The target is the BLUF domain of photoactivated adenylate cyclase subunit alpha from Euglena gracilis.

Target sequence: LRRLMYLSASTEPEKCNAEYLADMAHVATLRNKQIGVSGFLLYSSPFFFQVIEGTDEDLDFLFAKISADPRHERCIVLANGPCTGRMYGEWHMK

Starting antibody Fv, with heavy (HC) and light (LC) chains each numbered sequentially: VH: QVQLVQSGAEVKKPGSSVKVSCKASGGTSKYYILHWVRQAPGQGLEWIGRIVVVYGTANYNQKFKGRATITADKSTSTAYMELSSLRSEDTAVYYCARSTARYFNLFDYWGQGTLVTVSS VL: QIQLTQSPSSLSASVGDRVTITCSASSSVYNIYWYQQKPGKAPKAWIYYTSNLLSGVPSRFSGSGSGTDYTLTISSLQPEDFATYYCQQFENKIATFGGGTKVEIK

Here is the predicted structure of the unmutated complex.
Amino acid sequence: LRRLMYLSASTEPEKCNAEYLADMAHVATLRNKQIGVSGFLLYSSPFFFQVIEGTDEDLDFLFAKISADPRHERCIVLANGPCTGRMYGEWHMK
Amino acid sequence: QVQLVQSGAEVKKPGSSVKVSCKASGGTSKYYILHWVRQAPGQGLEWIGRIVVVYGTANYNQKFKGRATITADKSTSTAYMELSSLRSEDTAVYYCARSTARYFNLFDYWGQGTLVTVSS
Amino acid sequence: QIQLTQSPSSLSASVGDRVTITCSASSSVYNIYWYQQKPGKAPKAWIYYTSNLLSGVPSRFSGSGSGTDYTLTISSLQPEDFATYYCQQFENKIATFGGGTKVEIK
């Protein structure tokens, strides 16, 4: 079980209104619940701040998605390491 | 253990194309980024581009846009780099290297290299 | 695309010397990665996130820096440290490498 904490920038901050972010959060919540990832996402234009908890494979899956996603850039890893238990029961967006 | 095995050395004529392959094995998942890096004799490392293997999404060094094409076959865990309109200055060892969430943007494992020689 | 300039391009030093290699970016980056390459071999991952050593990298190596200016330091050079060292950045889905610093034993 690992925890990844990172910051990234939206490539389209002008499109990140409440409706857009709600749709993004809905899609991400379904995906993250399906694969068993927990954590949270905060958005403060133009930056996303995320904490993700999961297995190595879970984090690699999300890494591939983030790496392919044109909506994110300038990813800065703030923490990346093993953890013994989840701090978050499920995935949330603010 | 993770291994990146590349196709063998090639000798090409100016104006032709080359396609180098890189097969990944031994990893824990199919969710990795594969990078291509070349090194001309006596020179430094030059990044060509990368591909997100499972999605086929590629990004390129601007120097190589229009000449380099990076593709992947996720079913065989094999990536390809094709370089067209070859010139003598394209003579180099071509490496593949991977990255995953563990070290994020670090290229943690490298292939053995493929020598491509461009001569008339 | 962000250019990385390494300095010096080569150096000669004696066993036991303190060696410092610099890597300067044309614009601010968040992290620098370092690789060691010996002749005839593929590069090896050496330092990640500016200052973290890969497993098996001797503690005499250290990395530091922020913004545009980064360094790799070998506190007491050993014969096995003869190699070329490259810095790398990865911003906006694009990687670039520095030109390399060749470290030779006097």
């Amino acid at each position: 079980l690992r925890r990844l904490m990172y910051l990234s920038a939206s490539t389209e901050p002008e499109k990140c209104n409440a409706e857009y972010l709600a749709d993004m959060a809905h899609v991400a919540t379904l995906r993250n619940k399906q694969i068993g990832v927990s954590g949270f996402l905060l958005y403060s234009s133009p930056f996303f701040f995320q904490v993700i908890e999961g297995t190595d494979e879970d984090l690699d899956f999300l890494f591939a998605k983030i790496s392919a996603d044109p909506r994110h850039e300038r990813c800065i890893v703030l923490a990346n390491g093993p953890c013994t238990g989840r701090m978050y029961g499920e995935w949330h967006m603010k | 253990q993770v291994q990146l095995v590349q196709s063998g050395a090639e000798v090409k004529k100016p104006g032709s194309s080359v396609k180098v392959s890189c097969k990944a094995s031994g990893g824990t998942s199919k969710y990795y980024i594969l990078h291509w890096v070349r090194q001309a004799p006596g020179q430094g490392l030059e990044w060509i581009g990368r591909i997100v293997v499972v999605y086929g999404t590629a990004n390129y060094n601007q120097k190589f846009k229009g000449r380099a094409t990076i593709t992947a076959d996720k079913s065989t865990s094999t990536a390809y780099m094709e370089l067209s309109s070859l010139r003598s200055e394209d003579t180099a060892v071509y490496y593949c290297a991977r990255s995953t969430a563990r070290y994020f943007n670090l290229f943690d494992y490298w292939g053995q290299g493929t020598l491509v020689t461009v001569s008339s | 695309q962000i250019q990385l300039t390494q300095s010096p391009s080569s150096l000669s030093a004696s066993v036991g010397d303190r060696v410092t290699i610099t890597c300067s970016a044309s614009s601010s980056v968040y992290n620098i990665y370092w690789y060691q390459q010996k002749p005839g071999k593929a590069p090896k991952a050496w330092i990640y996130y500016t200052s973290n050593l890969l497993s098996g990298v001797p503690s005499r190596f250290s990395g530091s820096g922020s913004g545009t200016d980064y360094t790799l330091t070998i506190s007491s050079l050993q014969p096995e440290d003869f190699a070329t060292y490259y810095c790398q950045q990865f911003e906006n889905k694009i990687a670039t490498f520095g030109g390399g610093t060749k470290v030779e034993i006097k």

All structures and effects described here are computed predictions, and none has been checked by experiment.

The first round puts valine in place of HC Tyr31, a CDR-H1 residue that rests against target Glu57, Asp60, Phe61 and Ala64. The modelled interaction gets weaker, and the starting design remains the template for further changes. The variant has no reliable pose, but valine is probably too short to cover the stretch of helix that the ring spans.

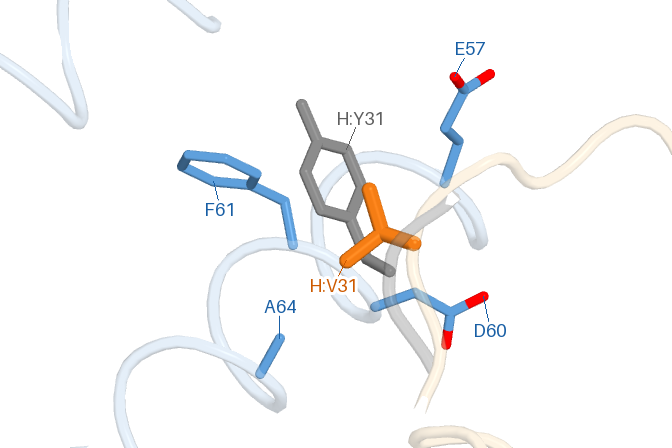
Valine (orange) in place of HC Tyr31 (gray), with target Glu57, Asp60, Phe61 and Ala64 (blue). Only one of the repeated predictions is pictured each time, with dashes for its possible hydrogen bonds; the text goes by what most predictions agree on, which may be fewer bonds.

Round two puts tyrosine in place of both HC Ser29 and HC Arg102. The serine touches target Glu57 and hydrogen-bonds to Asp60; the arginine lies near target Arg2, forms a salt bridge with Asp56 and bonds through its backbone to Asn80. The pair is predicted to weaken binding greatly and is dropped. No dependable pose emerges, so the loss of these polar contacts is only a possible cause.

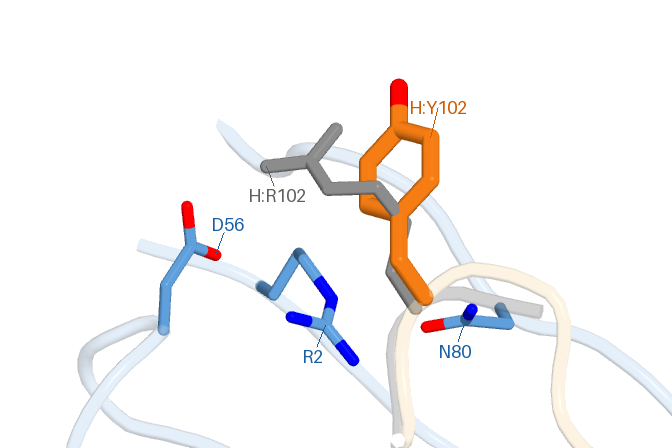
Tyrosine in place of HC Arg102, with target Arg2, Asp56 and Asn80.

Round three tries histidine in place of HC Thr28, which grazes target Glu57. Predicted binding is essentially unchanged, and the template stays. Histidine finds no lasting contact, suggesting a peripheral position. Elsewhere, LC Tyr30 reaches target Arg74, while some HC packing on target Ala64, Ala68 and Cys75 disappears.

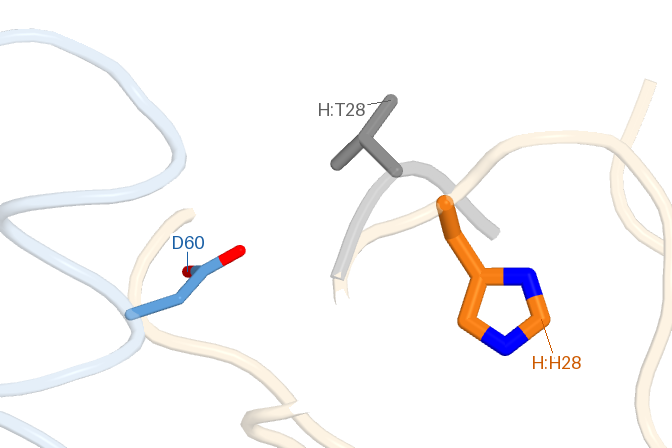
Histidine in place of HC Thr28, with target Asp60.

Round four introduces tyrosine in place of HC Thr100, a CDR-H3 residue in marginal contact with target Asp60 and Phe63. The change is predicted to weaken binding and is discarded. The new contacts are uncertain, although a large ring may not fit between this loop and the target helix.

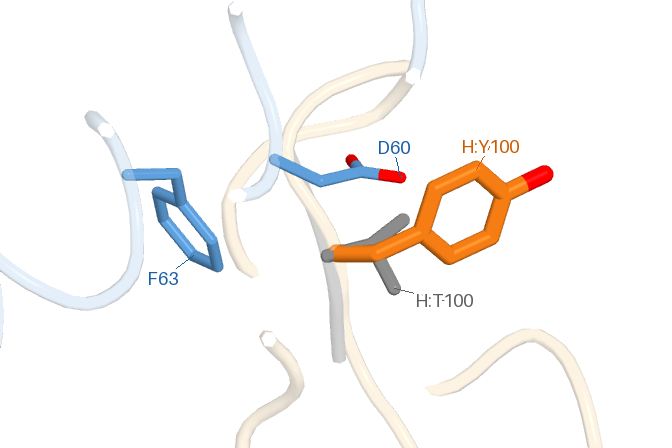
Tyrosine in place of HC Thr100, with target Asp60 and Phe63.

Round five combines threonine in place of HC Ala58 with glutamine in place of LC Leu54. Neither original residue touches the target consistently. The modelled interaction holds about level, and neither change is kept. LC Tyr49 gains packing on target Asn80, but both new side chains stay out of steady contact, which probably explains the indifference.

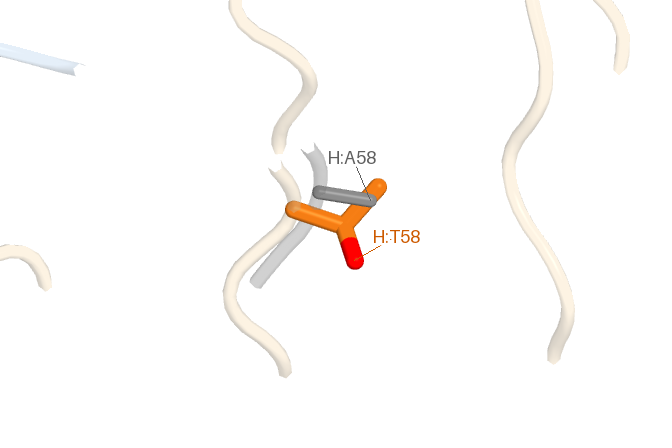
Threonine in place of HC Ala58, with no target residue near enough to show.

Round six tests alanine in place of HC Phe104, whose ring sits on a hydrophobic patch formed by target Leu4, Phe63, Cys75 and Val77. Predicted binding scarcely moves, and the template keeps phenylalanine. Alanine still touches Phe63 and Val77. LC Asn92 gains a hydrogen bond to target Arg74, while LC Tyr49 loses its bond to Asn80 and some HC packing on the target helix lapses. The full ring thus appears dispensable despite its broad contact.

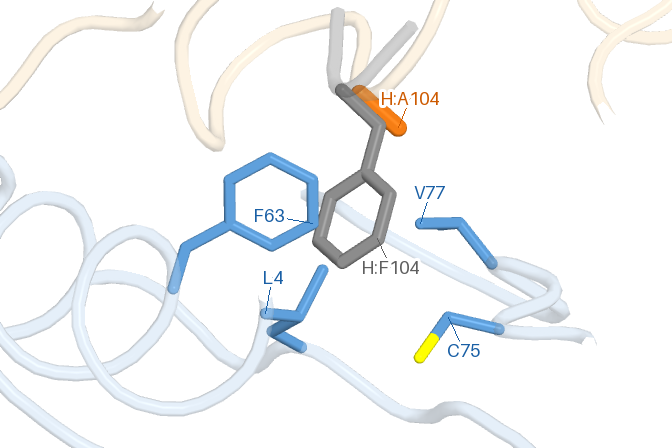
Alanine in place of HC Phe104, with target Leu4, Phe63, Cys75 and Val77.

Round seven pairs threonine in place of HC Ser99, which brushes target Phe63, with proline in place of LC Ile94, which has no stable contact. The modelled interaction gets stronger, and both changes enter the template. Contacts at the two sites stay as they were. However, LC Tyr49 now packs against target Asn80 and LC Glu91 against Ile76, while LC Lys93 loses its hydrogen bonds to the target backbone at Asp69 and His72. Proline may reshape CDR-L3 toward the target strand, though its effect cannot be separated from that of threonine.

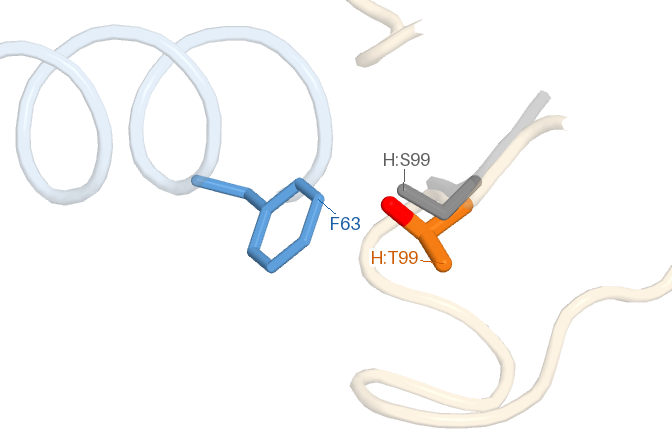
Threonine in place of HC Ser99, with target Phe63.

Round eight puts serine in place of HC Arg50, which leans on target Ser67 and hydrogen-bonds to its backbone. There is no clear shift in predicted binding, so arginine stays. Serine does not hold the target, but HC Ser29 gains packing on target Asp60, and LC Glu91 forms a backbone hydrogen bond with target Cys75. Either these compensate or the arginine contributes little.

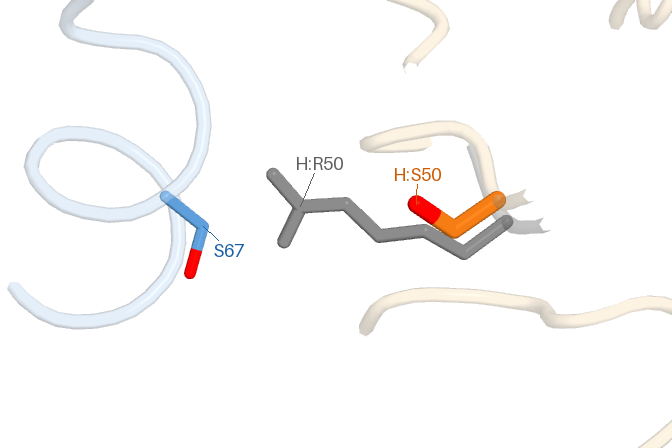
Serine in place of HC Arg50, with target Ser67.

Round nine brings isoleucine in place of HC Tyr31 and asparagine in place of HC Phe104. The tyrosine covers target Asp60, Phe61 and Ala64, and the phenylalanine covers the hydrophobic patch around Phe63. The modelled interaction gets much weaker, leaving the template as it is. The complex cannot be placed with confidence. Isoleucine may share valine's shortcoming at HC position 31, and a polar amide may suit the patch poorly.

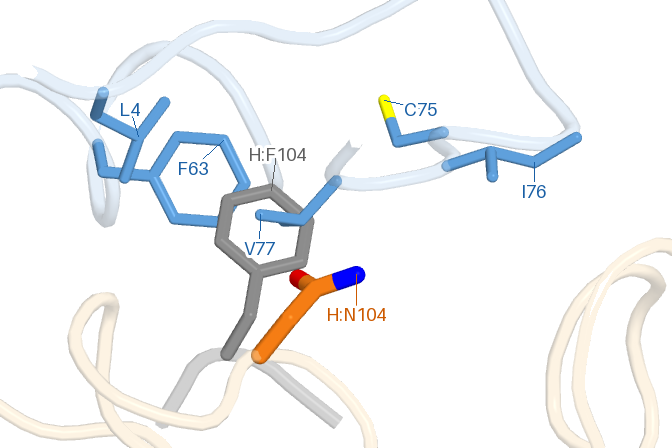
Asparagine in place of HC Phe104, with target Leu4, Phe63, Cys75, Ile76 and Val77.

Round ten tries arginine in place of HC Ala101 and leucine in place of HC Phe104, the ring on the hydrophobic patch. The alanine nestles against target Leu59, Asp60 and Phe63, with backbone hydrogen bonds to Asp60 and Asn80. Together the changes are predicted to weaken binding sharply, and both are set aside. No trustworthy pose results. Since HC position 104 tolerates alanine, the likelier cause is a long, charged arginine crowding a site that fits a methyl group.

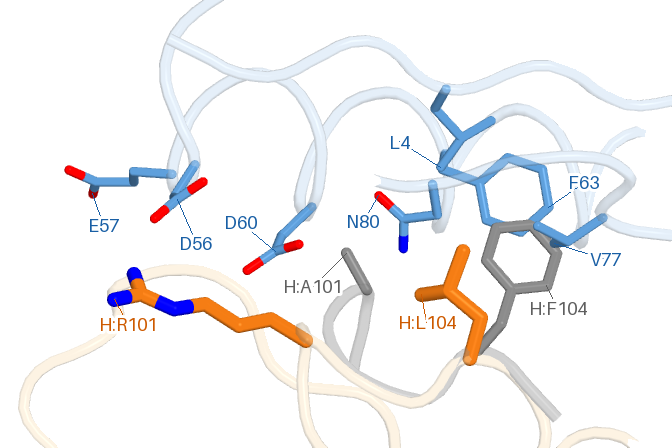
Arginine in place of HC Ala101 and leucine in place of HC Phe104, with the old binder overlaid on the new pose near target Leu4, Asp60, Phe63, Val77 and Asn80.

Round eleven sets arginine in place of HC Lys30, which makes no regular contact, and valine in place of HC Ile33, which touches target Phe63 and Ser67. This pair is predicted to strengthen binding and is carried forward. Arginine likewise has no steady partner, valine retains only Phe63, and HC Tyr55 gains a hydrogen bond to target Lys65. The smaller valine might let neighbouring loops settle against the helix, but neither change is tested alone.

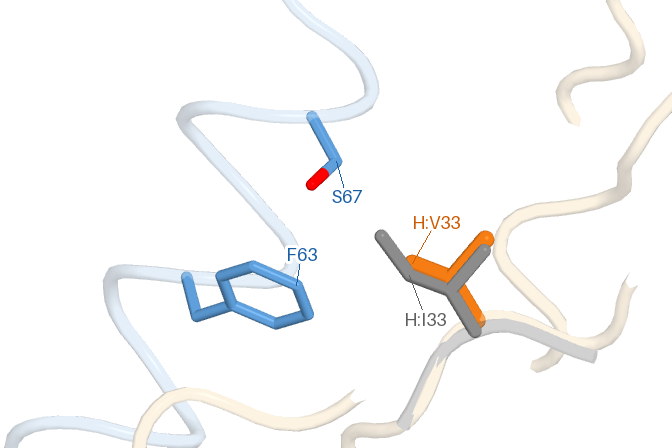
Valine in place of HC Ile33, with target Phe63 and Ser67.

Round twelve examines histidine in place of HC Arg50, which still packs against target Ser67 and bonds to its backbone. The modelled interaction is about as strong as before, and the template stands. Histidine only skims Ser67. Taken with the serine variant, this suggests that the hydrogen bond is not essential.

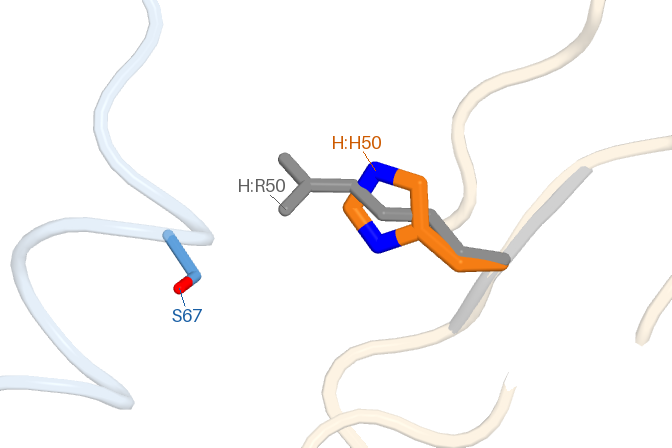
Histidine in place of HC Arg50, with target Ser67.

Round thirteen puts isoleucine in place of LC Phe90, a CDR-L3 residue in faint contact with target Cys75. The modelled interaction gets stronger, and isoleucine joins the template. It has no persistent contact with the target, so the contacts do not explain the gain. An effect on the antibody's internal loop packing is one possibility.

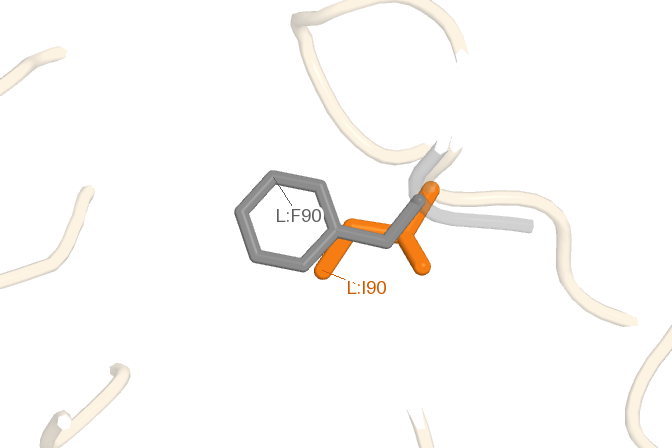
Isoleucine in place of LC Phe90, with no target residue near enough to show.

Round fourteen combines valine in place of HC Tyr31 with tyrosine in place of HC Arg102. The original tyrosine lies on target Asp60, Phe61 and Ala64. The arginine bonds through its backbone to target Arg2 and Asn80, with its charge close to that of Arg2. Predicted binding becomes far weaker, and the pair is rejected. The pose is unresolved, but valine probably repeats its earlier cost, and any relief of charge repulsion appears insufficient to offset the losses.

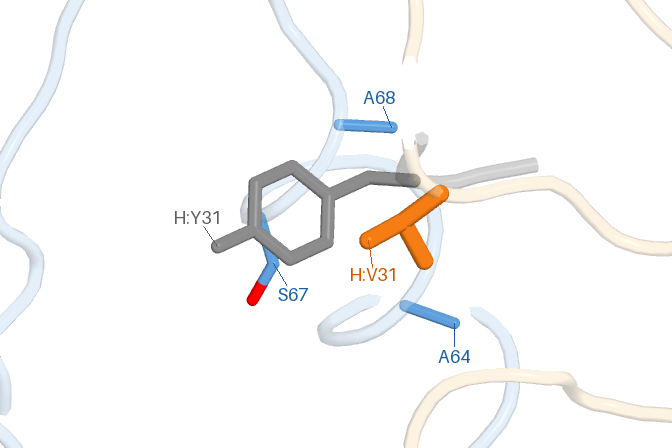
Valine in place of HC Tyr31, with the old binder overlaid on the new pose near target Ala64, Ser67 and Ala68.

Round fifteen tests methionine in place of HC Phe104, on the hydrophobic patch, and tyrosine in place of LC Asn92, which rests on target Arg74. The modelled interaction remains comparable, and neither is adopted. Methionine reaches the same target Leu4, Phe63, Cys75 and Val77, and tyrosine keeps the Arg74 contact. HC Ser29 and HC Thr99 lose their packing on the helix. A flexible nonpolar side chain seems able to stand in for the ring.

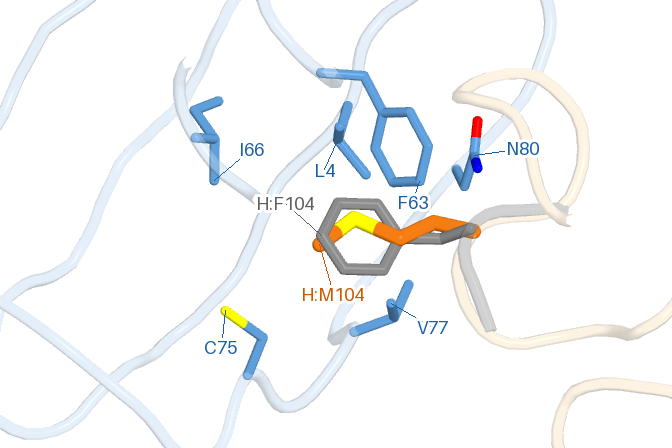
Methionine in place of HC Phe104, with target Leu4, Phe63, Ile66, Cys75, Val77 and Asn80.

Round sixteen introduces glutamine in place of HC Tyr103, which lightly touches target Asn80, and tyrosine in place of HC Phe104 on the adjoining patch. These changes are predicted to weaken binding severely and are not retained. No pose is reliable enough to assign contacts. The added hydroxyl may be unwelcome among nonpolar residues, or HC Tyr103 may be needed to support the shape of CDR-H3.

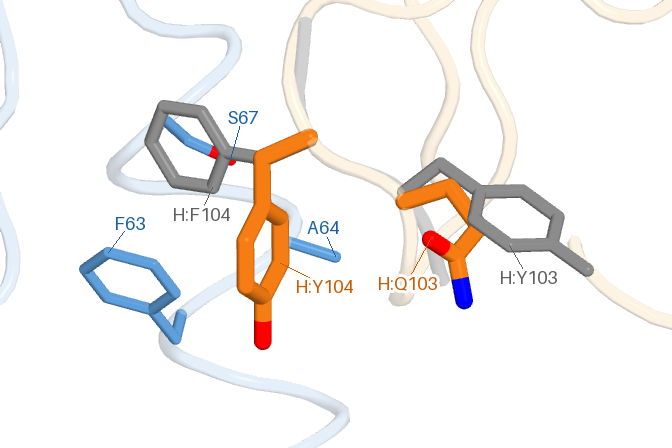
Glutamine in place of HC Tyr103 and tyrosine in place of HC Phe104, with the old binder overlaid on the new pose near target Phe63, Ala64 and Ser67.

Round seventeen pairs serine in place of HC Thr100, at the edge of target Asp60 and Phe63, with aspartate in place of LC Asn92, against target Arg74. A much weaker modelled interaction follows, and the template is unaltered. Aspartate could in principle pair with Arg74, but there is no confident structure to show this. As tyrosine also fares poorly at HC position 100, threonine may help shape the loop, although the new charge could equally be responsible.

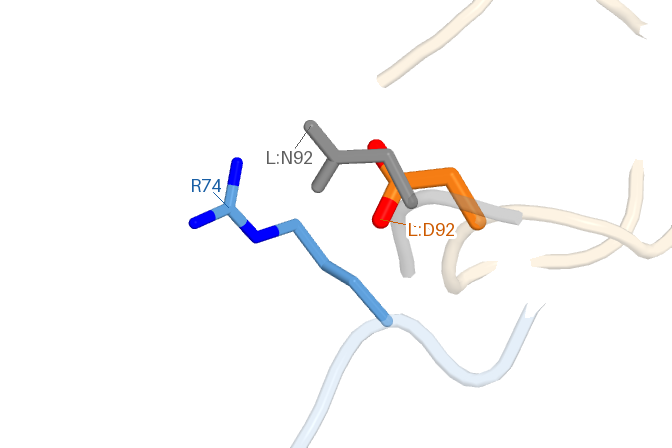
Aspartate in place of LC Asn92, with target Arg74.

Round eighteen puts glutamate in place of HC Tyr55 and tryptophan in place of HC Thr57. The tyrosine lies against target Ala64 and Lys65 and hydrogen-bonds to the latter, while the threonine touches target Ala68. The modelled interaction gets weaker, so neither change is kept. Glutamate forms a salt bridge with Lys65 and touches Ala68, and tryptophan covers target Ser67, Ala68 and Pro70. LC Tyr30 gains target Val77, while HC Thr99 loses Phe63. The added contacts do not account for the result; perhaps a surface salt bridge is a poor exchange for aromatic packing.

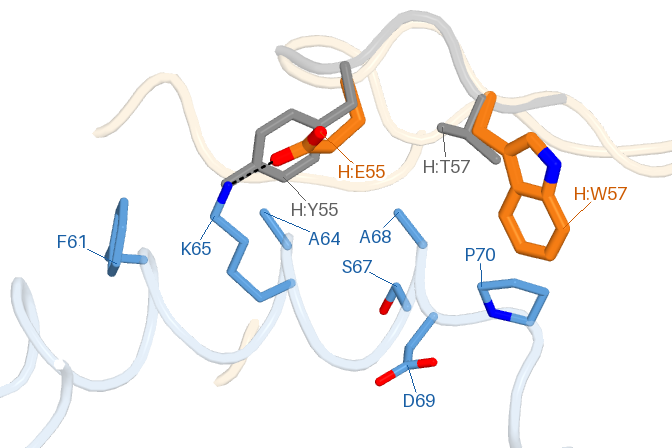
Glutamate in place of HC Tyr55 and tryptophan in place of HC Thr57, with target Ala64, Lys65, Ser67, Ala68 and Pro70.

The best design overall is the template from round thirteen, carrying HC Arg30, Val33 and Thr99 with LC Ile90 and Pro94. It is predicted to bind far more strongly than the starting design, and its interface is modelled with moderate confidence.

Final sequence: VH: QVQLVQSGAEVKKPGSSVKVSCKASGGTSRYYVLHWVRQAPGQGLEWIGRIVVVYGTANYNQKFKGRATITADKSTSTAYMELSSLRSEDTAVYYCARTTARYFNLFDYWGQGTLVTVSS VL: QIQLTQSPSSLSASVGDRVTITCSASSSVYNIYWYQQKPGKAPKAWIYYTSNLLSGVPSRFSGSGSGTDYTLTISSLQPEDFATYYCQQIENKPATFGGGTKVEIK

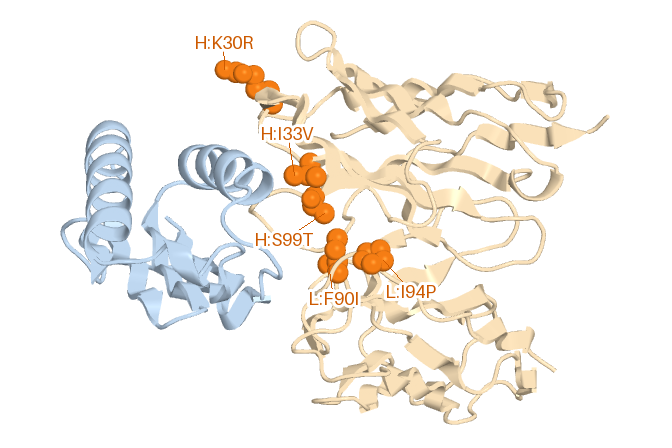
The final complex, with the target in pale blue, the binder in pale orange and side chains that differ from the start as orange spheres.

The predictions favor a binder that covers both the target helix from Leu59 to Ala68 and the strand from Ile76 to Asn80. On the helix, they favor an aromatic residue at HC position 31 and, on the evidence of paired changes, tyrosine at HC 55 and a small residue at HC 101. The backbone of HC Ala101 and Arg102 supplies hydrogen bonds to target Asn80, while LC Tyr30, Asn31, Tyr49 and Glu91 line the strand. HC position 104 accepts nonpolar side chains as different as alanine, methionine and phenylalanine, and HC 50 is also tolerant.

The predicted gains come with changes that add no direct contact of their own, so modest adjustments beside the main contacts are worth exploring. The predictions argue against valine at HC 31 and tyrosine at HC 100. Less certainly, because they appear only in pairs, arginine at HC 101, tyrosine at HC 102 and polar groups at HC 104 are also best avoided.